The target was the Halobacterial output domain-containing protein from Halobacteria.

Target sequence: MVGGELQVSEGVVRAVARRTHRDETELPPLYDQIDPGALDSLINGMTDGEVSFAYAGCDITVGSDGSVHVGDRRTVGPGSVPASGD

Starting nanobody binder, numbered sequentially along the chain: QVQLVESGGGLVQPGGSLRLSCAASGSIFPNIVRGWYRQAPGKQRELVAHIVPNEILVYADSVKGRFTISRDNAKNTVYLQMNSLKPEDTAVYYCNEGDVKGFNPPDGPDNEDASWGQGTQVTVSS

Folding the sequences together gives this model.
Amino acid sequence: MVGGELQVSEGVVRAVARRTHRDETELPPLYDQIDPGALDSLINGMTDGEVSFAYAGCDITVGSDGSVHVGDRRTVGPGSVPASGD
Amino acid sequence: QVQLVESGGGLVQPGGSLRLSCAASGSIFPNIVRGWYRQAPGKQRELVAHIVPNEILVYADSVKGRFTISRDNAKNTVYLQMNSLKPEDTAVYYCNEGDVKGFNPPDGPDNEDASWGQGTQVTVSS
Repeated sequence: MVGGELQVSEGVVRAVARRTHRDETELPPLYDQIDPGALDSLINGMTDGEVSFAYAGCDITVGSDGSVHVGDRRTVGPGSVPASGD
Repeated sequence: QVQLVESGGGLVQPGGSLRLSCAASGSIFPNIVRGWYRQAPGKQRELVAHIVPNEILVYADSVKGRFTISRDNAKNTVYLQMNSLKPEDTAVYYCNEGDVKGFNPPDGPDNEDASWGQGTQVTVSS
């Protein structure tokens, strides 16, 4: 188990994996959609607001506080489940 | 060198809508962040909305749900659809663009490499 601090970009991948019931290795690389370092820098530099983008068939919204919300889009992978408890 | 041409500002009643356009010519950066900041009298310039490559959208909390940023790549133009306008939205709106690597969302690109439009006045008043 990898302990320690999570960057926002790592939290996105984990949240999507959990939402879609997939291993992280089954997900497309986050880098293909957004540079993980750029995402971390955007969020760390924001005092309010949010960043949204599509990733792995999901709608991702990241708040300036680092919170991650994963929603479904019209295209979802096998085993996708709405994040109703988010 | 990039030139940014803004249009669409004006006077509108509270609850009204405006659509701002920012057309760019001579784009230089492969990873271009483009969008809008605004500055009201006596206030610092603040983030409004930006679009980052791969359809990554950035919105300030004060405008989310009311403003929508979009782009037309064929026209190299970014749009800001502003709905449900309020008096506190009154400001000069500046289009800007720059490399995503140097983008600082709170302050905007403050370095010499950033391109800024001349600004367009939006006034929301009865």

All structures and outcomes here were predicted by a model, and none was measured experimentally.

## Trial 1: position 106

The first substitution was proline 106 to leucine in the binder's CDR3 loop, where the proline lay against the target's Gly45. It appeared, in the prediction, to impair binding and was dropped. The variant could not be placed reliably on the target, so any harm from leucine's bulk or the loss of proline's rigidity remained conjecture.

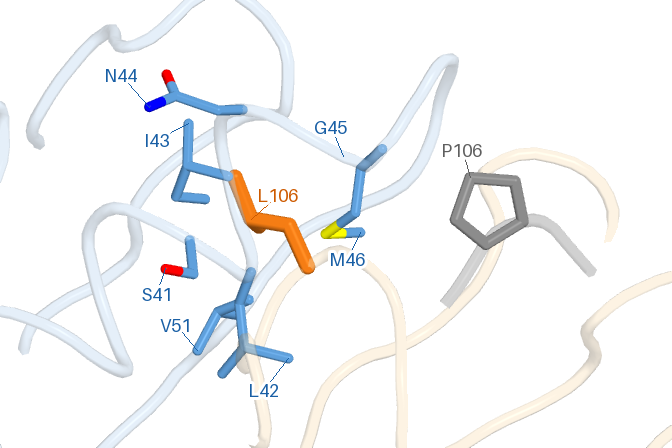
Proline 106 to leucine, overlaid on the earlier pose near Gly45 and Met46, with the old side chain gray, the new one orange and target residues blue. Here and below, any dashes link polar atoms that lie close in one sampled model; only those that persist from model to model count as bonds in the text.

## Trial 2: position 57

In the binder's CDR2, leucine 57 to serine changed a residue whose backbone hydrogen-bonded to that of Ser52, in a target strand. This left the predicted hold on the target looser, with no dependable binding geometry. Serine can make the same backbone bond, so the contacts did not explain the loss.

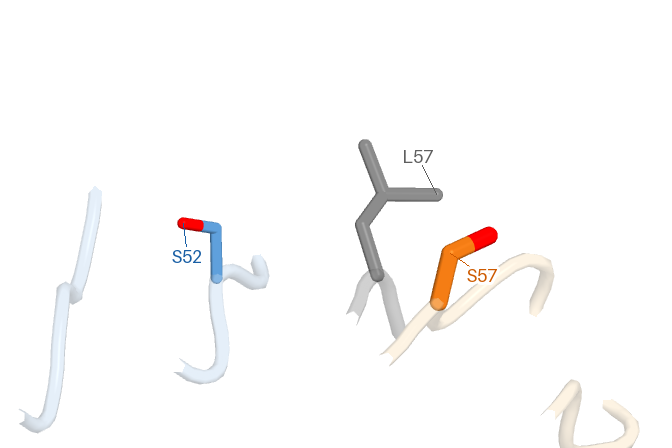
Leucine 57 to serine beside the target's Ser52.

## Trial 3: positions 57 and 103

Leucine 57 to methionine, opposite the target's Ser52, came with phenylalanine 103 to alanine, which removed a CDR3 ring resting on the target's Leu42. The variant seemed, as modelled, to bind less strongly than the starting design. Its placement was uncertain. Losing hydrophobic cover over Leu42 was a plausible cost, but the two effects could not be separated.

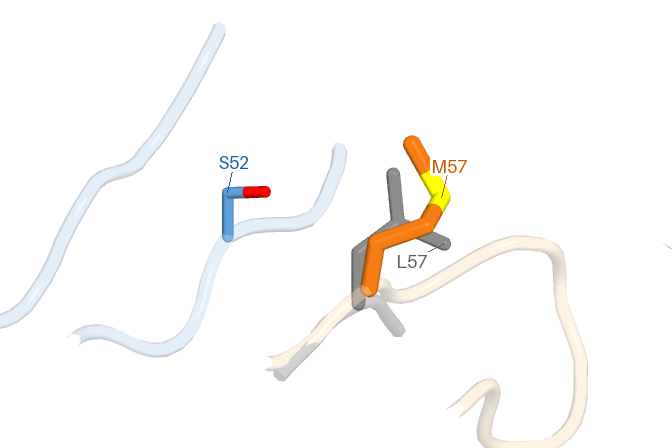
Leucine 57 to methionine, overlaid on the earlier pose at the target's Ser52.

## Trial 4: position 57

Leucine 57 to proline altered the same backbone partner of the target's Ser52. With it included, the binder was predicted to underperform the starting design. No trustworthy pose emerged. Proline lacks an amide hydrogen and fits strand pairing poorly, which may have added to the cost of losing leucine.

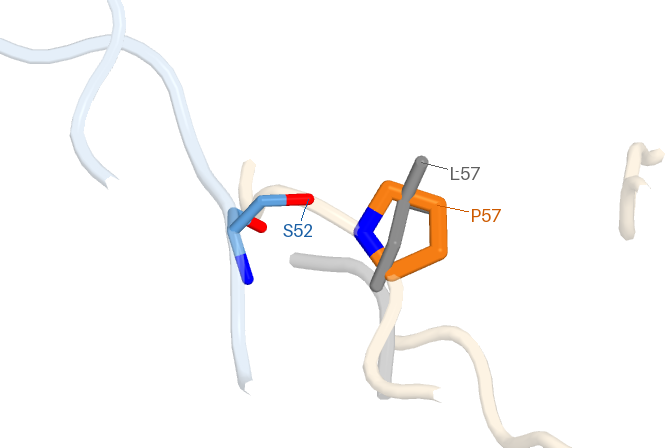
Leucine 57 to proline, overlaid on the earlier pose at the target's Ser52.

## Trial 5: position 54

Asparagine 54 to serine shortened a CDR2 residue that hydrogen-bonded to Gln33, in a target helix. The variant's predicted affinity probably sank below that of the starting design. Serine may have been too short to keep the bonding, though the structure was too uncertain to show this.

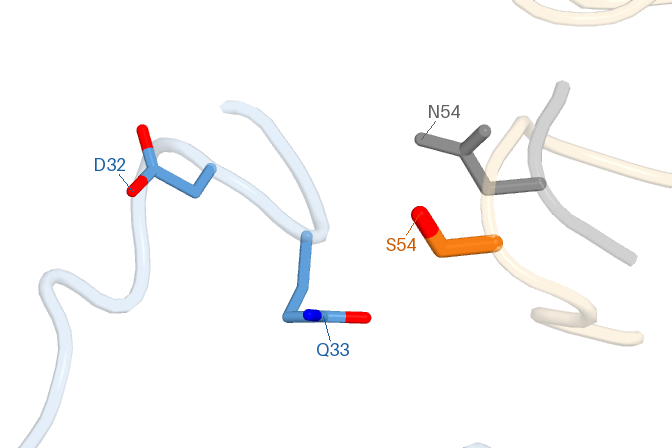
Asparagine 54 to serine near the target's Asp32 and Gln33.

## Trial 6: positions 58 and 59

Valine 58 to leucine and tyrosine 59 to glycine were combined in CDR2. The valine touched the target's Met46 and Val51, and the tyrosine paired backbones with its Glu50. Together they appeared to impair predicted binding. With no reliable pose, either crowding by leucine or loosening of the strand by glycine remained possible.

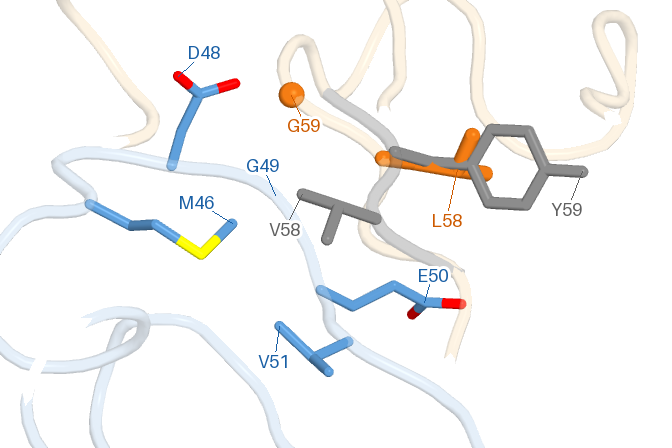
Valine 58 to leucine and tyrosine 59 to glycine, overlaid on the earlier pose near the target's Met46, Glu50 and Val51.

## Trial 7: position 59

Tyrosine 59 to isoleucine again changed the backbone partner of the target's Glu50. It left the modelled hold tighter, and the variant became the best design so far. Isoleucine kept the backbone bond and also leaned against Glu50. That contact and the liking of beta-branched residues for strands may have helped, but neither was established as the cause.

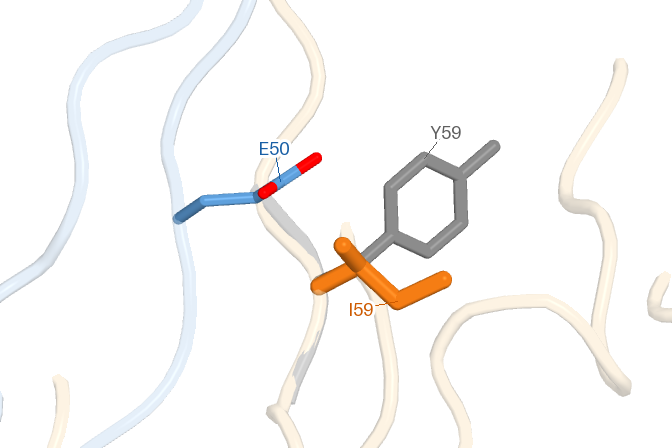
Tyrosine 59 to isoleucine beside the target's Glu50.

## Trial 8: position 54

Asparagine 54 to glutamine lengthened a residue that both touched and hydrogen-bonded to the target's Gln33. The variant seemed, by prediction, to bind less strongly than the best design so far. Glutamine only grazed the target's Asp32 and Gln33. Since serine had also lost ground, the site probably needed an amide at asparagine's reach.

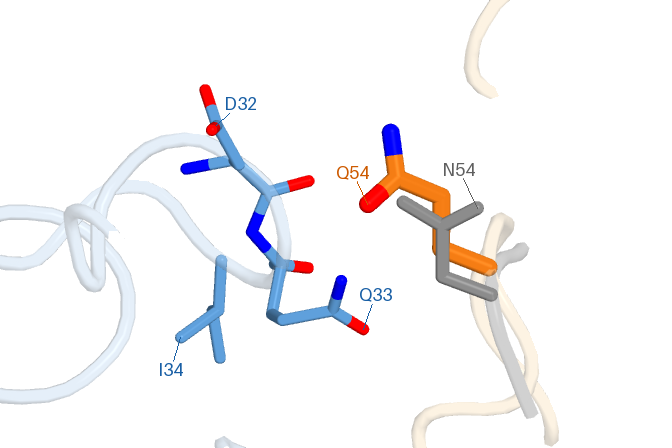
Asparagine 54 to glutamine near the target's Asp32, Gln33 and Ile34.

## Trial 9: position 106

Proline 106 to aspartate put a charge where the ring had met the target's Gly45. With it, the binder was expected to outbind the best design so far, and it was carried forward. Asp106 made a backbone hydrogen bond with the target's Gly45, touched Met46 and Thr47, and hydrogen-bonded to both the backbone and side chain of Thr47. A short carboxylate probably suited these polar loop groups as leucine could not. The binder's Leu47 also reached the target's Met46 and its Ile56 reached Gln33, while its Asp61 lost a hydrogen bond to Asp48.

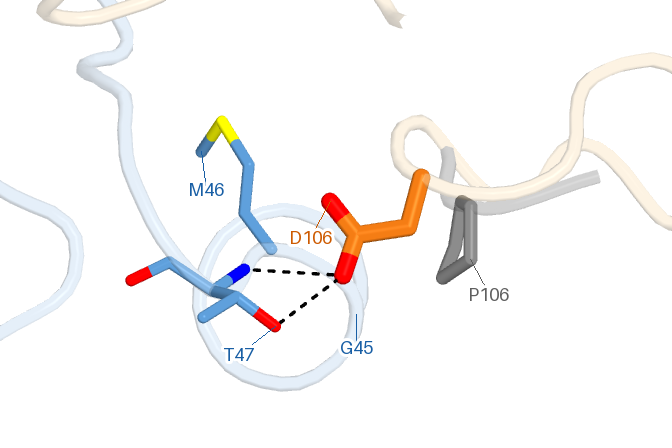
Proline 106 to aspartate beside the target's Gly45, Met46 and Thr47.

## Trial 10: position 59

Isoleucine 59 to phenylalanine replaced a residue that touched and paired backbones with the target's Glu50. Predicted affinity probably stayed level, and isoleucine was retained. The backbone bond survived, while the packing against Glu50 and the contact of the binder's Leu47 with the target's Met46 disappeared. Those two contacts seemed to matter little.

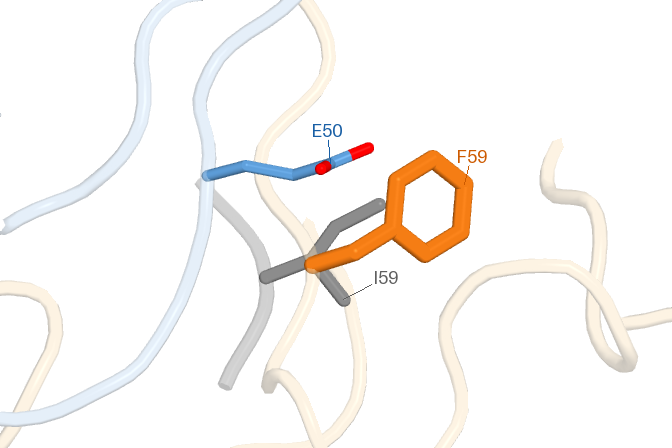
Isoleucine 59 to phenylalanine beside the target's Glu50.

## Trial 11: positions 105 and 106

Proline 105 to alanine was paired with aspartate 106 to serine. The proline covered the target's Leu42, Gly45 and Met46, and the aspartate bonded to its Gly45 and Thr47. The pair appeared to impair predicted binding severely. Both smaller residues merely brushed the target, and the binder's Leu47 and Ile56 lost their recently gained contacts. Lost packing and lost hydrogen bonds could each have contributed.

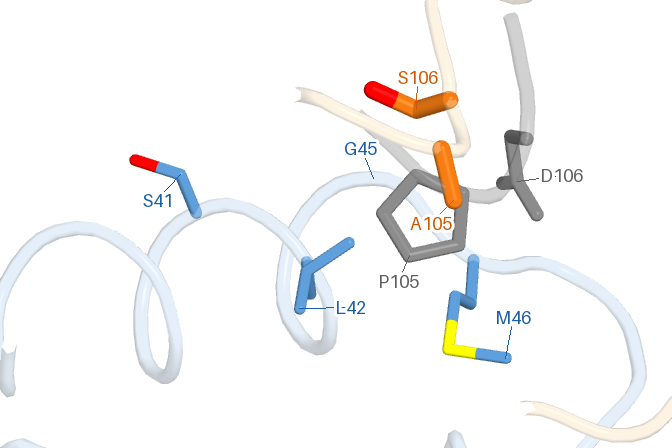
Proline 105 to alanine and aspartate 106 to serine near the target's Leu42, Gly45 and Met46, with the old binder overlaid on the new pose.

## Trial 12: positions 57 and 59

Leucine 57 to serine and isoleucine 59 to glycine changed the backbone partners of the target's Ser52 and Glu50. They left the computed hold far looser, without a credible pose. Serine had already been unfavorable alone, and glycine's flexibility may have further unsettled the strand pairing.

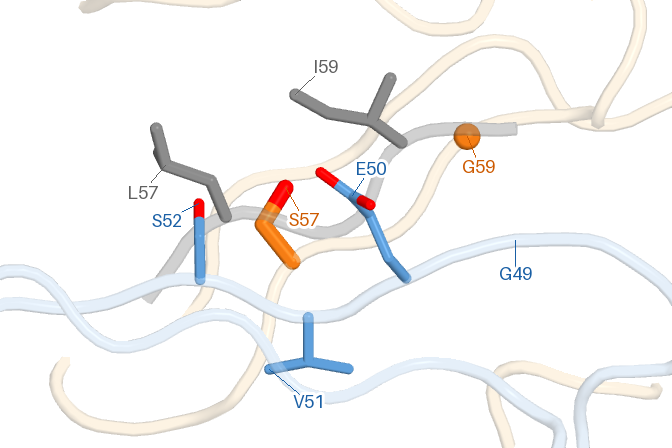
Leucine 57 to serine and isoleucine 59 to glycine, overlaid on the earlier pose along the target's Glu50 to Ser52.

## Trial 13: position 105

Proline 105 to leucine replaced the ring lying over the target's Leu42, Gly45 and Met46. The variant seemed, as modelled, to bind about as strongly as the best design so far, which kept its proline. Leucine still covered Leu42 and Met46 and added a backbone hydrogen bond with Gly45, suggesting that this greasy patch did not strictly need the ring.

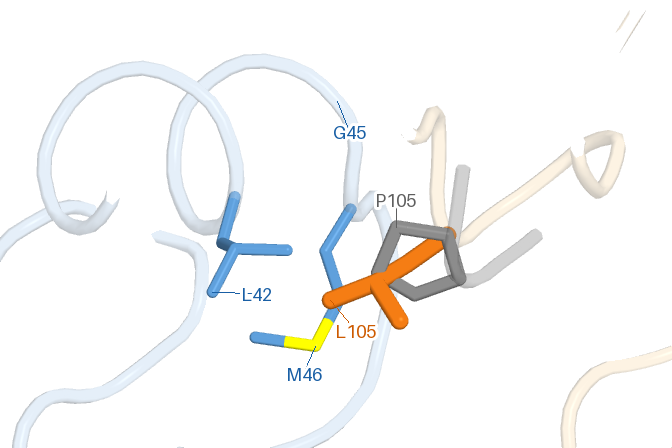
Proline 105 to leucine against the target's Leu42, Gly45 and Met46.

## Trial 14: position 59

Isoleucine 59 to asparagine made the residue resting on the target's Glu50 polar. With it, the binder was predicted to track the best design so far closely, and isoleucine stayed. Like phenylalanine, asparagine kept the backbone bond and gave up the same two packing contacts. Such tolerance pointed to the backbone as the main contributor and left isoleucine's earlier advantage over tyrosine unexplained.

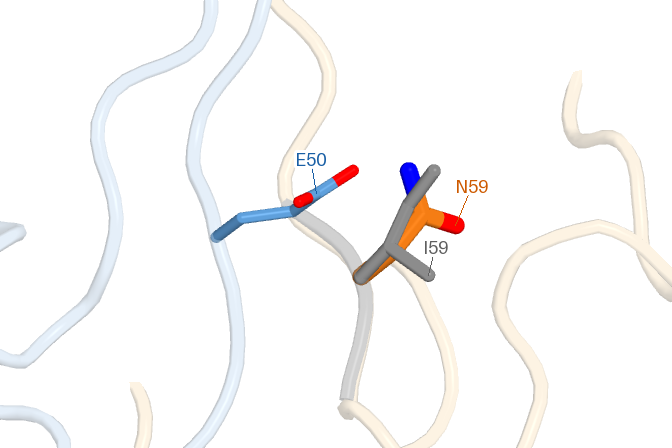
Isoleucine 59 to asparagine beside the target's Glu50.

## Trial 15: positions 57 and 105

Leucine 57 to alanine, opposite the target's Ser52, came with proline 105 to valine, over its Leu42, Gly45 and Met46. Predicted affinity probably sank far below that of the best design so far. The binder's position could not be resolved. Earlier losses at position 57 made alanine a suspect, but valine was never tested alone.

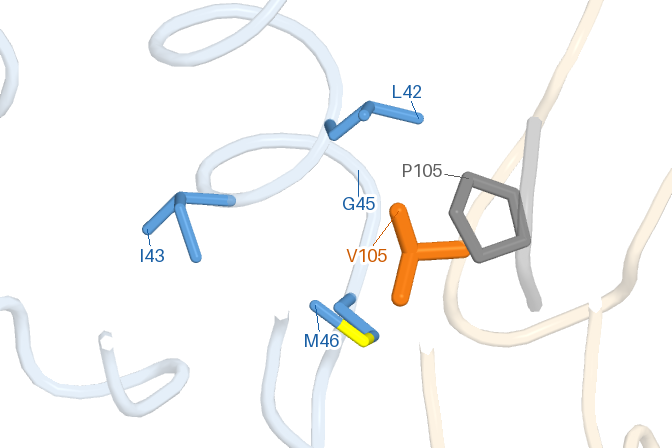
Proline 105 to valine, overlaid on the earlier pose near the target's Leu42, Gly45 and Met46.

## Trial 16: positions 56 and 104

Isoleucine 56 to valine trimmed a CDR2 residue touching the target's Gln33, Ile34 and Phe53, while asparagine 104 to arginine changed a CDR3 residue against its Gly45. The pair appeared to improve predicted binding, and both were kept. Val56 retained Ile34 and Phe53, and Arg104 still touched Gly45. The binder's Asp61 gained a backbone bond with the target's Asp48, and its Asp106 traded packing against Thr47 for Gly45. The binder may have seated better, but neither substitution could be credited individually.

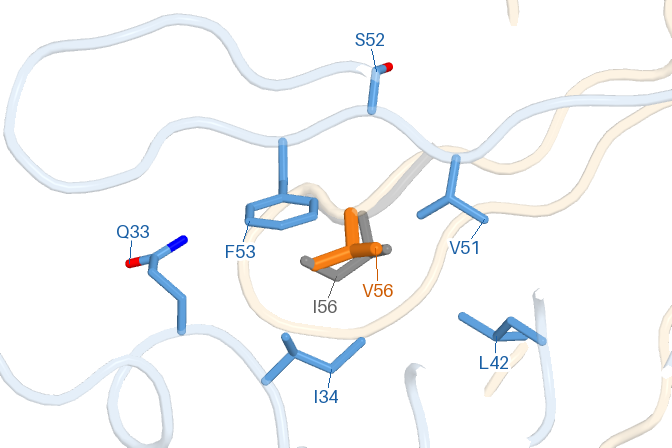
Isoleucine 56 to valine near the target's Gln33, Ile34 and Phe53.

## Trial 17: position 106

Aspartate 106 to phenylalanine replaced the residue hydrogen-bonded to the target's Gly45 and Thr47. It left the predicted hold much looser and was dropped. The ring lay against Gly45 and Met46 but made none of those bonds. The binder's Asp61 also lost its backbone bond to the target's Asp48, and its Arg104 left Gly45. Hydrophobic bulk seemed a poor replacement for polar anchoring.

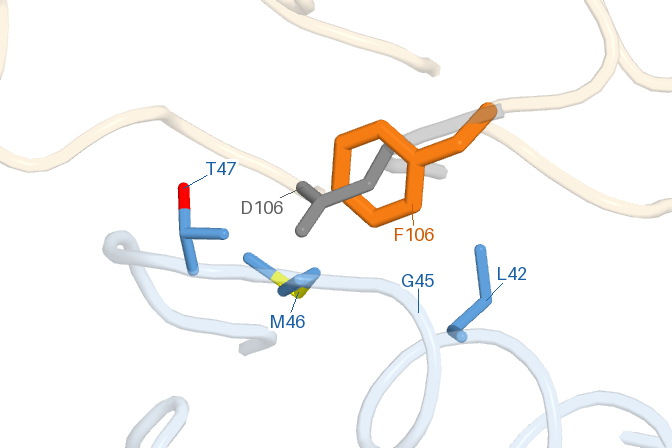
Aspartate 106 to phenylalanine near the target's Gly45, Met46 and Thr47, with the old binder overlaid on the new pose.

## Trial 18: position 52

Valine 52 to leucine enlarged a CDR2 residue that only just reached the target's Leu42. The variant seemed, by prediction, to bind about as strongly as the best design so far, and valine stayed. Leucine met Leu42 more fully, but the binder's Val58 and Lys64 stopped resting on the target's Met46 and Glu50, respectively, perhaps cancelling the gain.

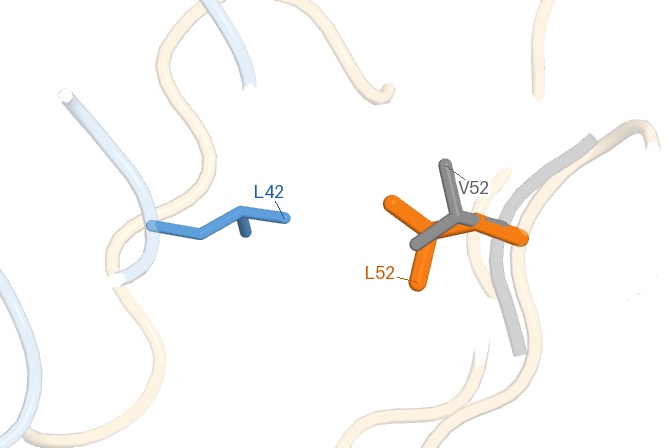
Valine 52 to leucine beside the target's Leu42.

## What the predictions favored

The best design overall came from trial 16. It carried Val56, Ile59, Arg104 and Asp106, had a confidently modelled interface, and was predicted to bind far better than the starting design.

Final sequence: QVQLVESGGGLVQPGGSLRLSCAASGSIFPNIVRGWYRQAPGKQRELVAHIVPNEVLVIADSVKGRFTISRDNAKNTVYLQMNSLKPEDTAVYYCNEGDVKGFRPDDGPDNEDASWGQGTQVTVSS

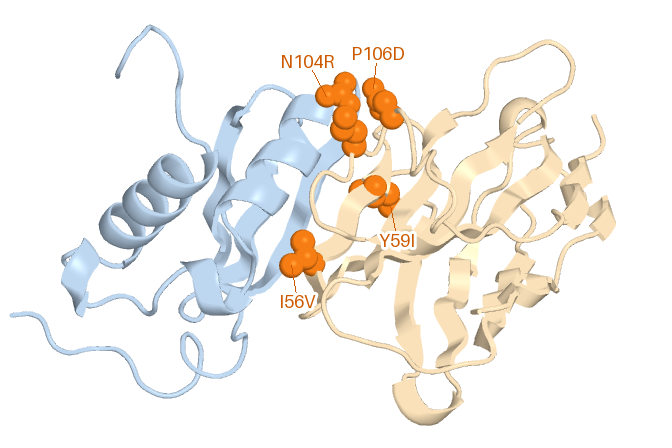
The final complex, with the target pale blue, the binder pale orange and side chains that differ from the start as orange spheres.

The predictions favored a binder that paired backbones with the target's strand at Glu50 and Ser52. On the binder, this meant keeping Leu57, whereas position 59 accepted isoleucine, phenylalanine or asparagine. The binder's Lys64 added a salt bridge to Glu50, and its Asp61 bonded to the target's backbone at Asp48 and Gly49 despite nearby like charges, though neither binder residue was varied.

Hydrophobic binder residues covered the target's Leu42 and Met46: Leu47, Val58, Phe103 and proline or leucine at 105. The binder's Val56 served the target's Ile34 and Phe53. Two polar sites favored specific binder side chains, asparagine at 54 for the target's Asp32 and Gln33, and aspartate at 106 for its Gly45 and Thr47.

The predictions argued against hydrophobic bulk at binder position 106, a shorter or longer residue at 54, and replacing Leu57. Glycine at 59 and alanine at 103 or 105 also warranted caution, although each appeared only alongside another substitution.